Reading a nanobody interface on an EF-hand protein

A loop tyrosine, met by both CDR1 and CDR3 of the starting nanobody, marks this site on an EF-hand domain-containing protein from Pseudomonadota. Around it lie a tryptophan and several acidic residues.

Target sequence: MKTYEGKRSIDGLLVTVDGRPLPEHYEVKQFTSWGFEWTYEGTSPQQLALAILYDHLGDKERAIRLSEPFMKKIVADMDNDWTLTAEEIDAALREIGRK

Starting nanobody: QVQLQESGGGLVQAGGSLRLSCAASGSIFNILLMGWYRQAPGKEREFVATINDRGRTFYADSVKGRFTISRDNAKNTVYLQMNSLKPEDTAVYYCAVVDYDYRDGGTDQYYWGQGTQVTVSS

Predicted structure:
């Protein structure tokens, strides 16, 4: 079971998947040049949503399409330190799809 | 470009209070996040508090219950009310702002202030 984690640190925001750095995945879609952010709705938080979804789903088109609603539902509401499991991602996506 | 000016720092005795201000000026479009970080001598800069564009606040555990962040959108200014100050709060406090520049496809833009010294004596 994959676990994504984020910490707000001095040298930038550290985001990992199972302890390894999560790439920004600009090659899939670039929403920002400033890297990841969270706790608000914006293009850096959308980049984080994209990176999580692409890593989780393995599907470029779905990750791009779902990045905005996932950002609004999950990333914008994160605390400064957060964890997110694959199960929580799937639950969020089911709720986004119902609407 | 956005310019950030911090003020309100100084020397205060333990148990005292200070109020920091940071005014943003220049080419401002839509400020999404404002916040404060701090750096003590010989330590890494650490997160203190942020407030987003909907007024939700986020705090480091070390300051919860003692510090309150607020913003005045008409003045593009963020404040940090620091109560029950401890010597461990001694640091340079930096303002940070995220502004959304909607021109040319729109992206977040990050700005940092120069810092203001807070010194808490025993």
């Amino acid at each position: 079971m994959k676990t994504y984690e984020g910490k707000r640190s001095i040298d930038g925001l550290l985001v990992t998947v199972d302890g390894r750095p999560l790439p920004e995945h600009y090659e899939v879609k670039q929403f920002t040049s400033w890297g990841f952010e969270w706790t608000y709705e914006g293009t850096s938080p959308q980049q984080l949503a994209l990176a999580i979804l692409y890593d989780h789903l393995g599907d470029k088109e779905r990750a791009i399409r779902l990045s905005e609603p996932f950002m609004k539902k999950i990333v914008a509401d994160m605390d400064n330190d957060w964890t997110l499991t694959a199960e929580e991602i799937d639950a969020a996506l089911r709720e986004i799809g119902r609407k | 470009q956005v310019q950030l000016q911090e003020s309100g720092g100084g020397l205060v005795q333990a148990g005292g209070s200070l109020r920091l201000s940071c005014a943003a000026s220049g080419s401002i479009f839509n400020i999404l996040l404002m916040g404060w970080y701090r750096q003590a001598p010989g330590k890494e800069r650490e997160f203190v508090a942020t407030i987003n564009d909907r007024g939700r606040t986020f705090y480091a555990d070390s300051v919860k219950g003692r510090f309150t962040i607020s913003r005045d959108n008409a003045k593009n200014t963020v404040y940090l009310q620091m109560n029950s100050l401890k010597p461990e709060d001694t640091a340079v406090y930096y303002c940070a702002v995220v502004d959304y520049d909607y021109r040319d496809g729109g992206t977040d833009q990050y700005y940092w202030g120069q810092g203001t010294q807070v010194t808490v004596s025993s």

All structures here are modeled, so every binding effect is a prediction rather than a measurement. Residues are numbered sequentially along each chain, not by an antibody scheme. Each design makes swaps in the incumbent, the best binder so far.

1. Binder Phe58 rests on target Thr39, Gly106 grazes Phe31 and Thr43, Gln109 meets Trp34, and Tyr110 contacts Trp34, Glu37 and Tyr40. Which binds more strongly, the starting incumbent or a design with F58R, G106Y, Q109Y and Y110W? Prediction: The incumbent, by far. The variant has no reliable placement, and no single swap can be blamed.

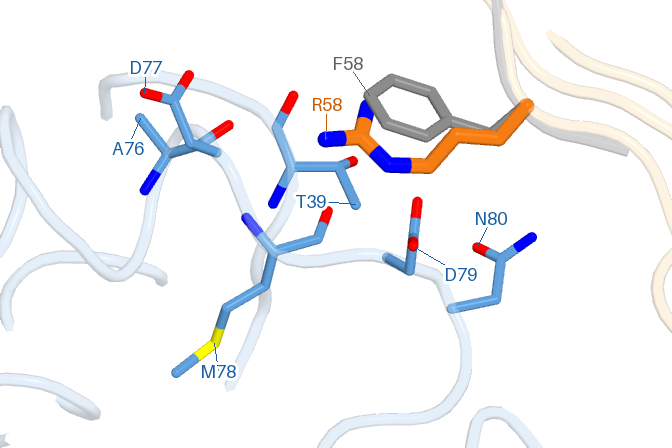
F58R overlaid on the earlier pose near target Thr39 and Asp79, with the old side chain gray, the new one orange and target residues blue. Throughout, dashed lines are the polar contacts of just the one model drawn; the description keeps to bonds found in a majority of the models.

2. Binder Leu33, in CDR1, lies against target Tyr40. Does L33E improve or worsen binding? Prediction: It worsens it greatly. The model finds no dependable pose. Burying a carboxylate against an aromatic ring, near target Glu37, is probably costly.

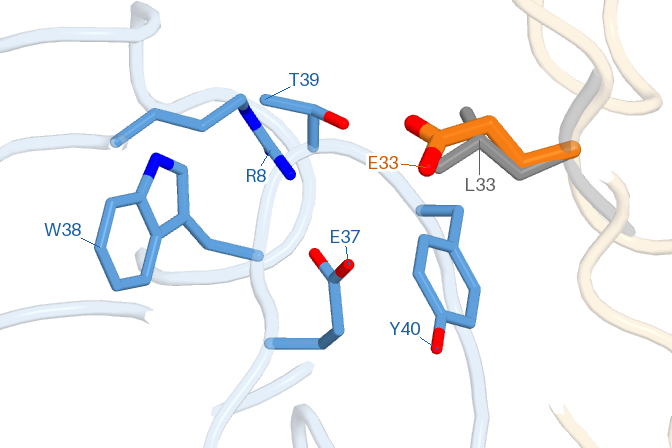
L33E overlaid on the earlier pose near target Glu37 and Tyr40.

3. Binder Leu32 also touches target Tyr40. Does L32V retain, exceed or fall short of the incumbent's binding? Prediction: It exceeds it and is carried forward. Valine keeps the contact, while binder Arg54, Phe58 and Tyr100 gain contacts with target Asp77, Asp79 and Gly42, respectively. The shorter branch may let the nanobody seat more closely.

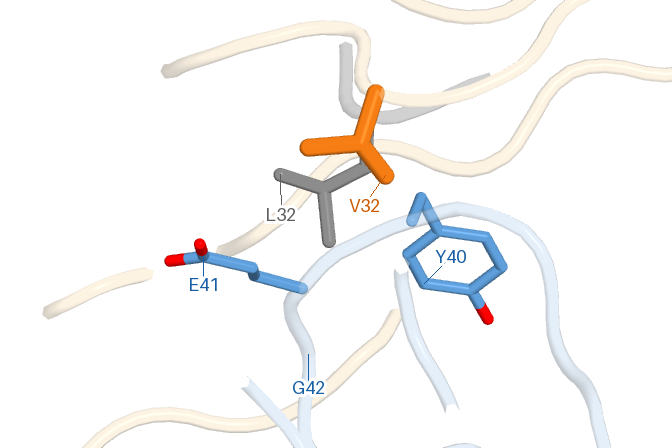
L32V beside target Tyr40, Glu41 and Gly42.

4. What is the likely effect of L33Y, replacing the binder leucine that leans on target Tyr40? Prediction: A large loss in binding. Tyrosine still meets Tyr40 and adds a hydrogen bond to target Arg8, while binder Asp108 trades contact with target Gly42 for Ser44. These contacts do not explain the drop.

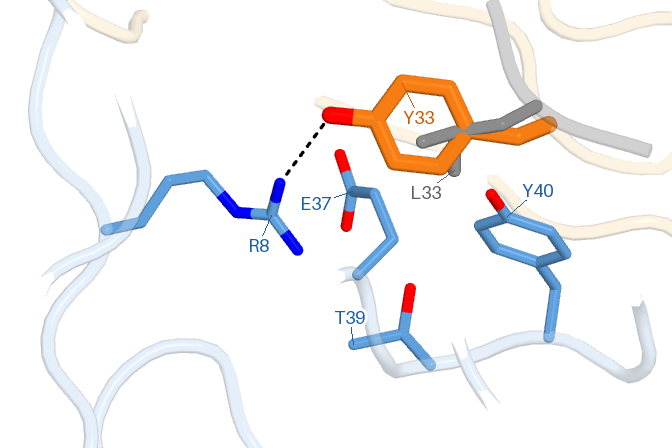
L33Y among target Arg8, Glu37 and Tyr40.

5. Binder Phe58, in CDR2, covers target Thr39, Asp79 and Asn80. Would F58M hurt binding? Prediction: Yes, badly. Methionine keeps Asp79 and Asn80 but loses Thr39, suggesting that a flat ring spans this patch better than a flexible chain.

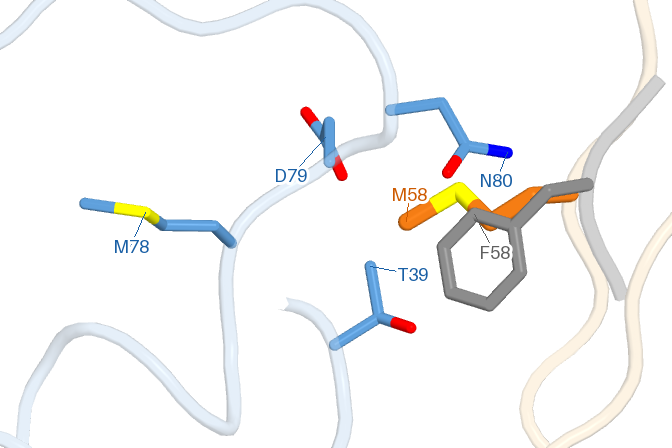
F58M near target Thr39, Asp79 and Asn80.

6. Binder Leu33 touches target Tyr40, and binder Tyr110 contacts target Trp34 and hydrogen-bonds to Glu37. Is L33Y with Y110R enhancing, neutral or detrimental? Prediction: Enhancing, and both swaps are kept. Tyr33 reaches target Arg8 and Tyr40, Arg110 lies along Trp34, and binder Val98 and Asp108 make new contacts with that tryptophan. Since L33Y alone fares poorly, Y110R makes the difference, perhaps by relieving crowding between the binder's tyrosines.

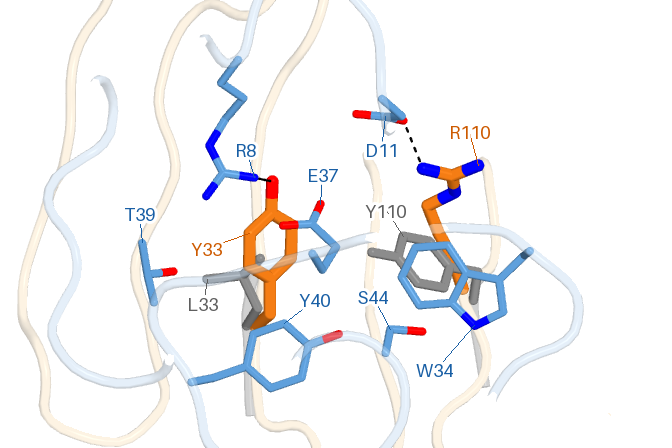
L33Y and Y110R with target Arg8, Trp34, Glu37 and Tyr40.

7. Binder Asn52, in CDR2, hydrogen-bonds to the backbone of target Thr39. Rank N52V against the incumbent: which binds more strongly? Prediction: The variant appears stronger and takes over. Valine nestles against Thr39, and binder Arg56 gains contacts with target Ala76 and Asp77. Nonpolar contact can apparently stand in for the hydrogen bond.

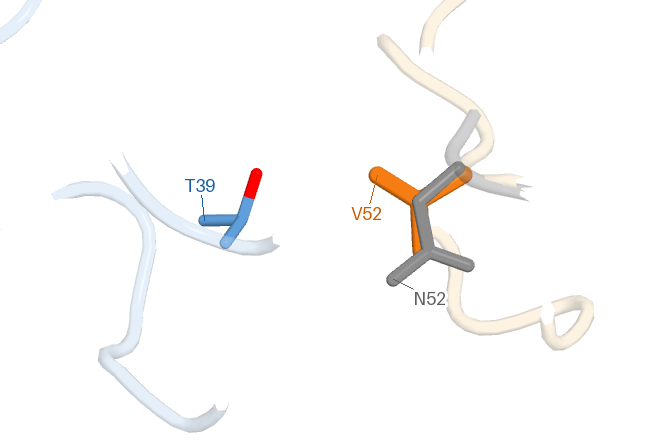
N52V beside target Thr39.

8. Binder Tyr100, in CDR3, lies over target Gly42 and Thr43. Does Y100R improve or worsen binding? Prediction: It worsens it sharply. Arginine touches Gly42 and bonds to the Glu41 backbone but leaves Thr43, and binder Asp108 loses some contact with target Ser44. A ring probably suits the flat surface at glycine better.

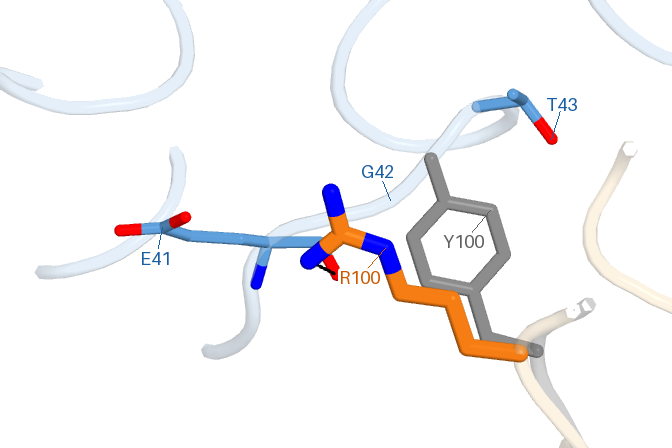
Y100R near target Glu41, Gly42 and Thr43.

9. Binder Val32 sits against target Tyr40. Does V32L retain, exceed or fall short of the incumbent's binding? Prediction: It falls far short. Leucine still reaches Tyr40, but binder Tyr100 comes away from target Gly42 and Thr43. As design 3 suggests, the longer chain may hold neighboring residues off the surface.

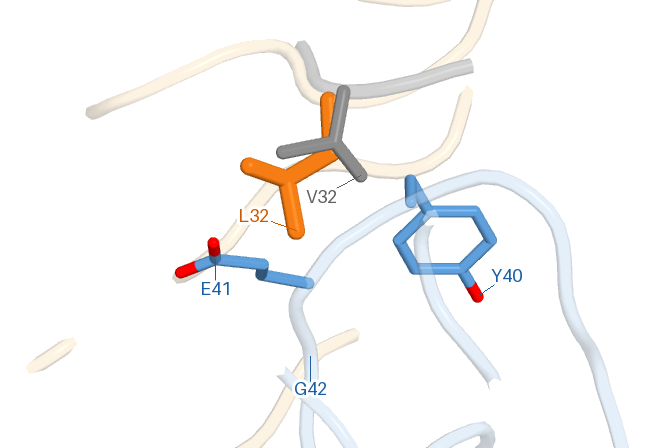
V32L beside target Tyr40, Glu41 and Gly42.

10. Binder Arg110 rests along target Trp34. What is the likely effect of R110Y? Prediction: A large loss. Tyrosine touches Trp34 and Glu37 and hydrogen-bonds to Tyr40 and Ser44, yet binder Val98 and Asp108 give up contacts with Trp34. As in design 4, tyrosines at both 33 and 110 seem to fit poorly together, whatever bonds they add.

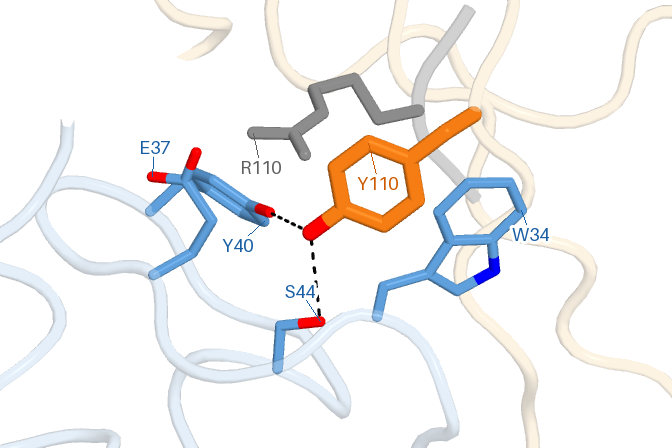
R110Y among target Trp34, Glu37, Tyr40 and Ser44.

11. Binder Tyr33 contacts target Arg8 and Tyr40, Val52 meets Thr39, Arg54 skims Asp77, and Thr107 brushes Phe31 and Thr43. Would Y33L, V52N, R54K and T107R together hurt binding? Prediction: No, they should help, and this becomes the incumbent. Leu33 keeps target Tyr40, Asn52 regains its backbone bond to Thr39, Lys54 only grazes Glu41, and Arg107 hydrogen-bonds to target Ser33. That new bond may contribute, but no swap is tested separately.

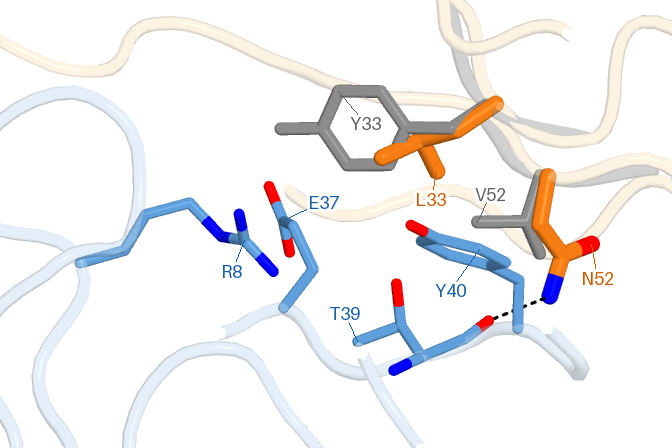
Y33L and V52N near target Arg8, Thr39 and Tyr40.

12. Binder Phe58 spans target Thr39, Asp79 and Asn80, while binder Gln109 lightly touches target Ser33 and Trp34. Is F58I with Q109M enhancing, neutral or detrimental? Prediction: Strongly detrimental. Ile58 misses Asn80, Met109 makes no lasting contact, and binder Phe47 leaves target Arg8. Losing the ring would fit design 5, though either swap could be responsible.

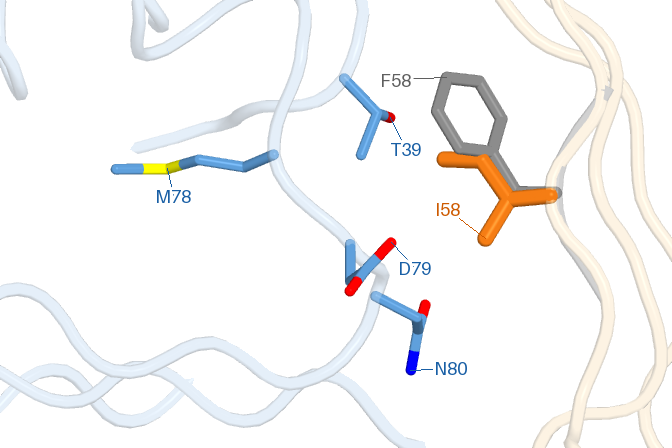
F58I near target Thr39, Asp79 and Asn80, with the old binder overlaid on the new pose.

13. Binder Val32 and Leu33 meet target Tyr40, Arg56 forms salt bridges with Asp77 and Asp79, and Arg110 touches Trp34. Which binds more strongly, the incumbent or a design with V32S, L33R, R56G and R110T? Prediction: The incumbent, by a wide margin. The variant cannot be placed with confidence. It sheds both nonpolar surface and charge pairing, so the cause cannot be narrowed down.

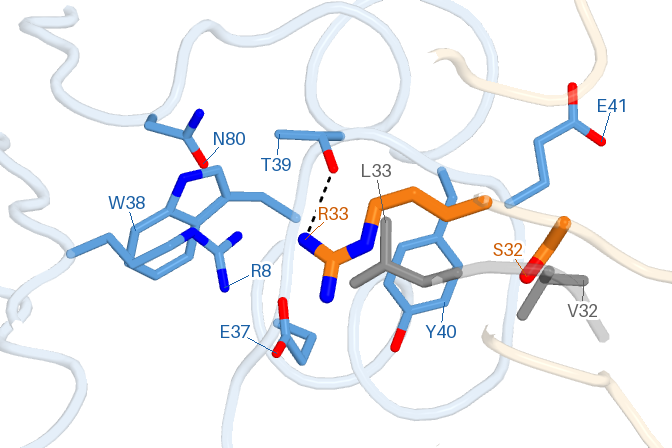
L33R and V32S overlaid on the earlier pose near target Arg8, Glu37 and Tyr40.

14. Binder Asp108, in CDR3, hydrogen-bonds with target Trp34, Tyr40, Thr43 and Ser44, including the backbone of the last two. Does D108N improve or worsen binding? Prediction: It worsens it severely. Of those partners, asparagine keeps only Ser44. The pose shifts, and binder Leu33 leaves target Tyr40. Thr43 and Ser44 begin a helix, where exposed backbone NH groups likely favor a carboxylate over a neutral amide.

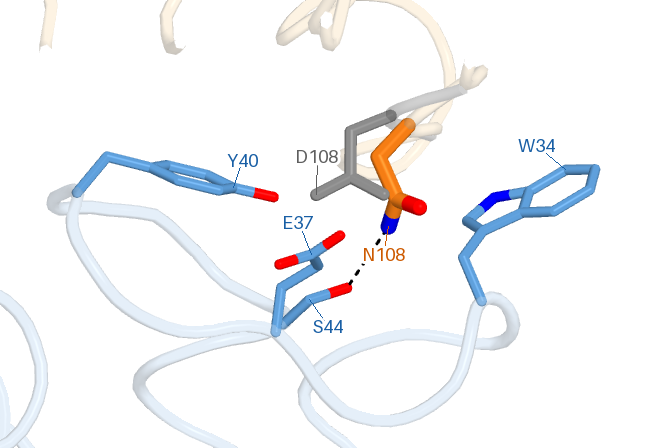
D108N near target Trp34, Tyr40 and Ser44, with the old binder overlaid on the new pose.

15. Binder Ile28, in CDR1, has no persistent target contact. Does I28T retain, exceed or fall short of the incumbent's binding? Prediction: It roughly retains it, and the incumbent stays. Threonine is also clear of the target, which probably explains the indifference.

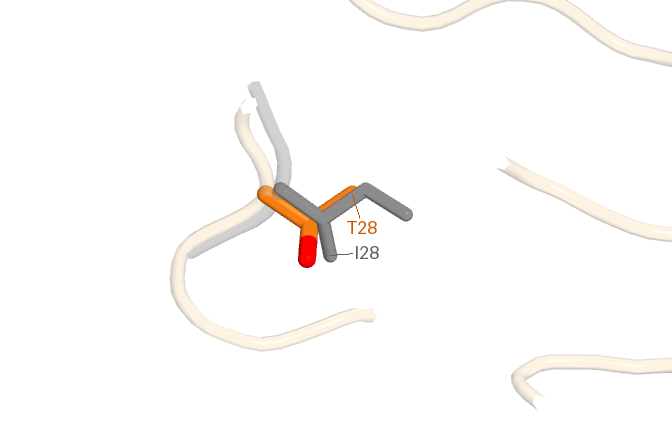
I28T, with no target residue near enough to draw.

16. What is the likely effect of V32A, replacing the binder valine against target Tyr40? Prediction: A large loss. Alanine still touches Tyr40 and binder Arg110 gains a salt bridge to target Glu37, but binder Val98 loses target Trp34. Alanine may underfill a space that leucine overfills.

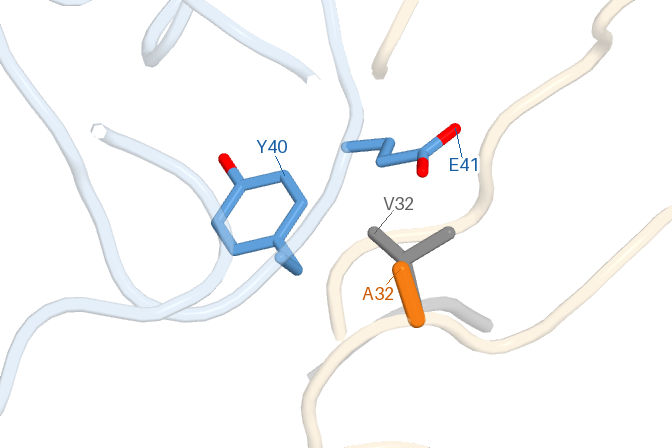
V32A beside target Tyr40 and Glu41.

The best overall is design 11, predicted to bind far better than the start, with a confidently modeled interface. Its net swaps are L32V, R54K, T107R and Y110R.

Final nanobody: QVQLQESGGGLVQAGGSLRLSCAASGSIFNIVLMGWYRQAPGKEREFVATINDKGRTFYADSVKGRFTISRDNAKNTVYLQMNSLKPEDTAVYYCAVVDYDYRDGGRDQRYWGQGTQVTVSS

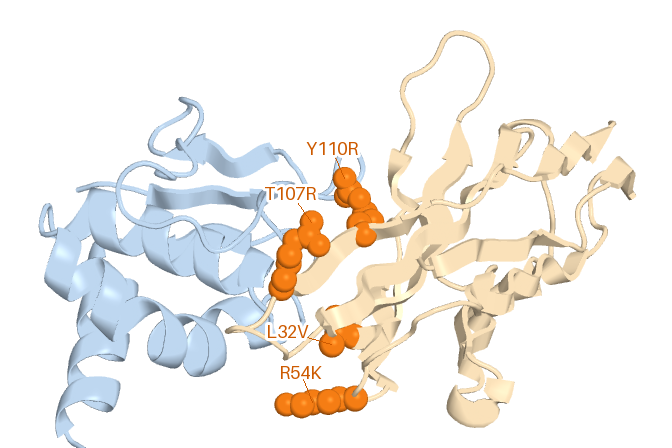
The final complex, target pale blue and binder pale orange, with side chains that differ from the start as orange spheres.

The predictions favor snug nonpolar contact around target Tyr40, supplied by binder Val32, Leu33 and Val98, and a carboxylate at binder 108 for the helix start at target Thr43 and Ser44. They favor rings at binder 58, over target Thr39, Asp79 and Asn80, and at binder 100, over target Gly42. Arginine at binder 110 suits target Trp34, with its advantage shown only alongside binder Tyr33. Binder Arg56 pairs with target Asp77 and Asp79, and Arg107 bonds to target Ser33, though neither is tested alone. Binder 52 accepts asparagine or valine, and 28 tolerates threonine.

The models argue against leucine or alanine at binder 32, glutamate at 33, tyrosines at both 33 and 110, losing the ring at 58 or 100, and neutralizing Asp108. An added hydrogen bond or salt bridge does not by itself mean stronger predicted binding.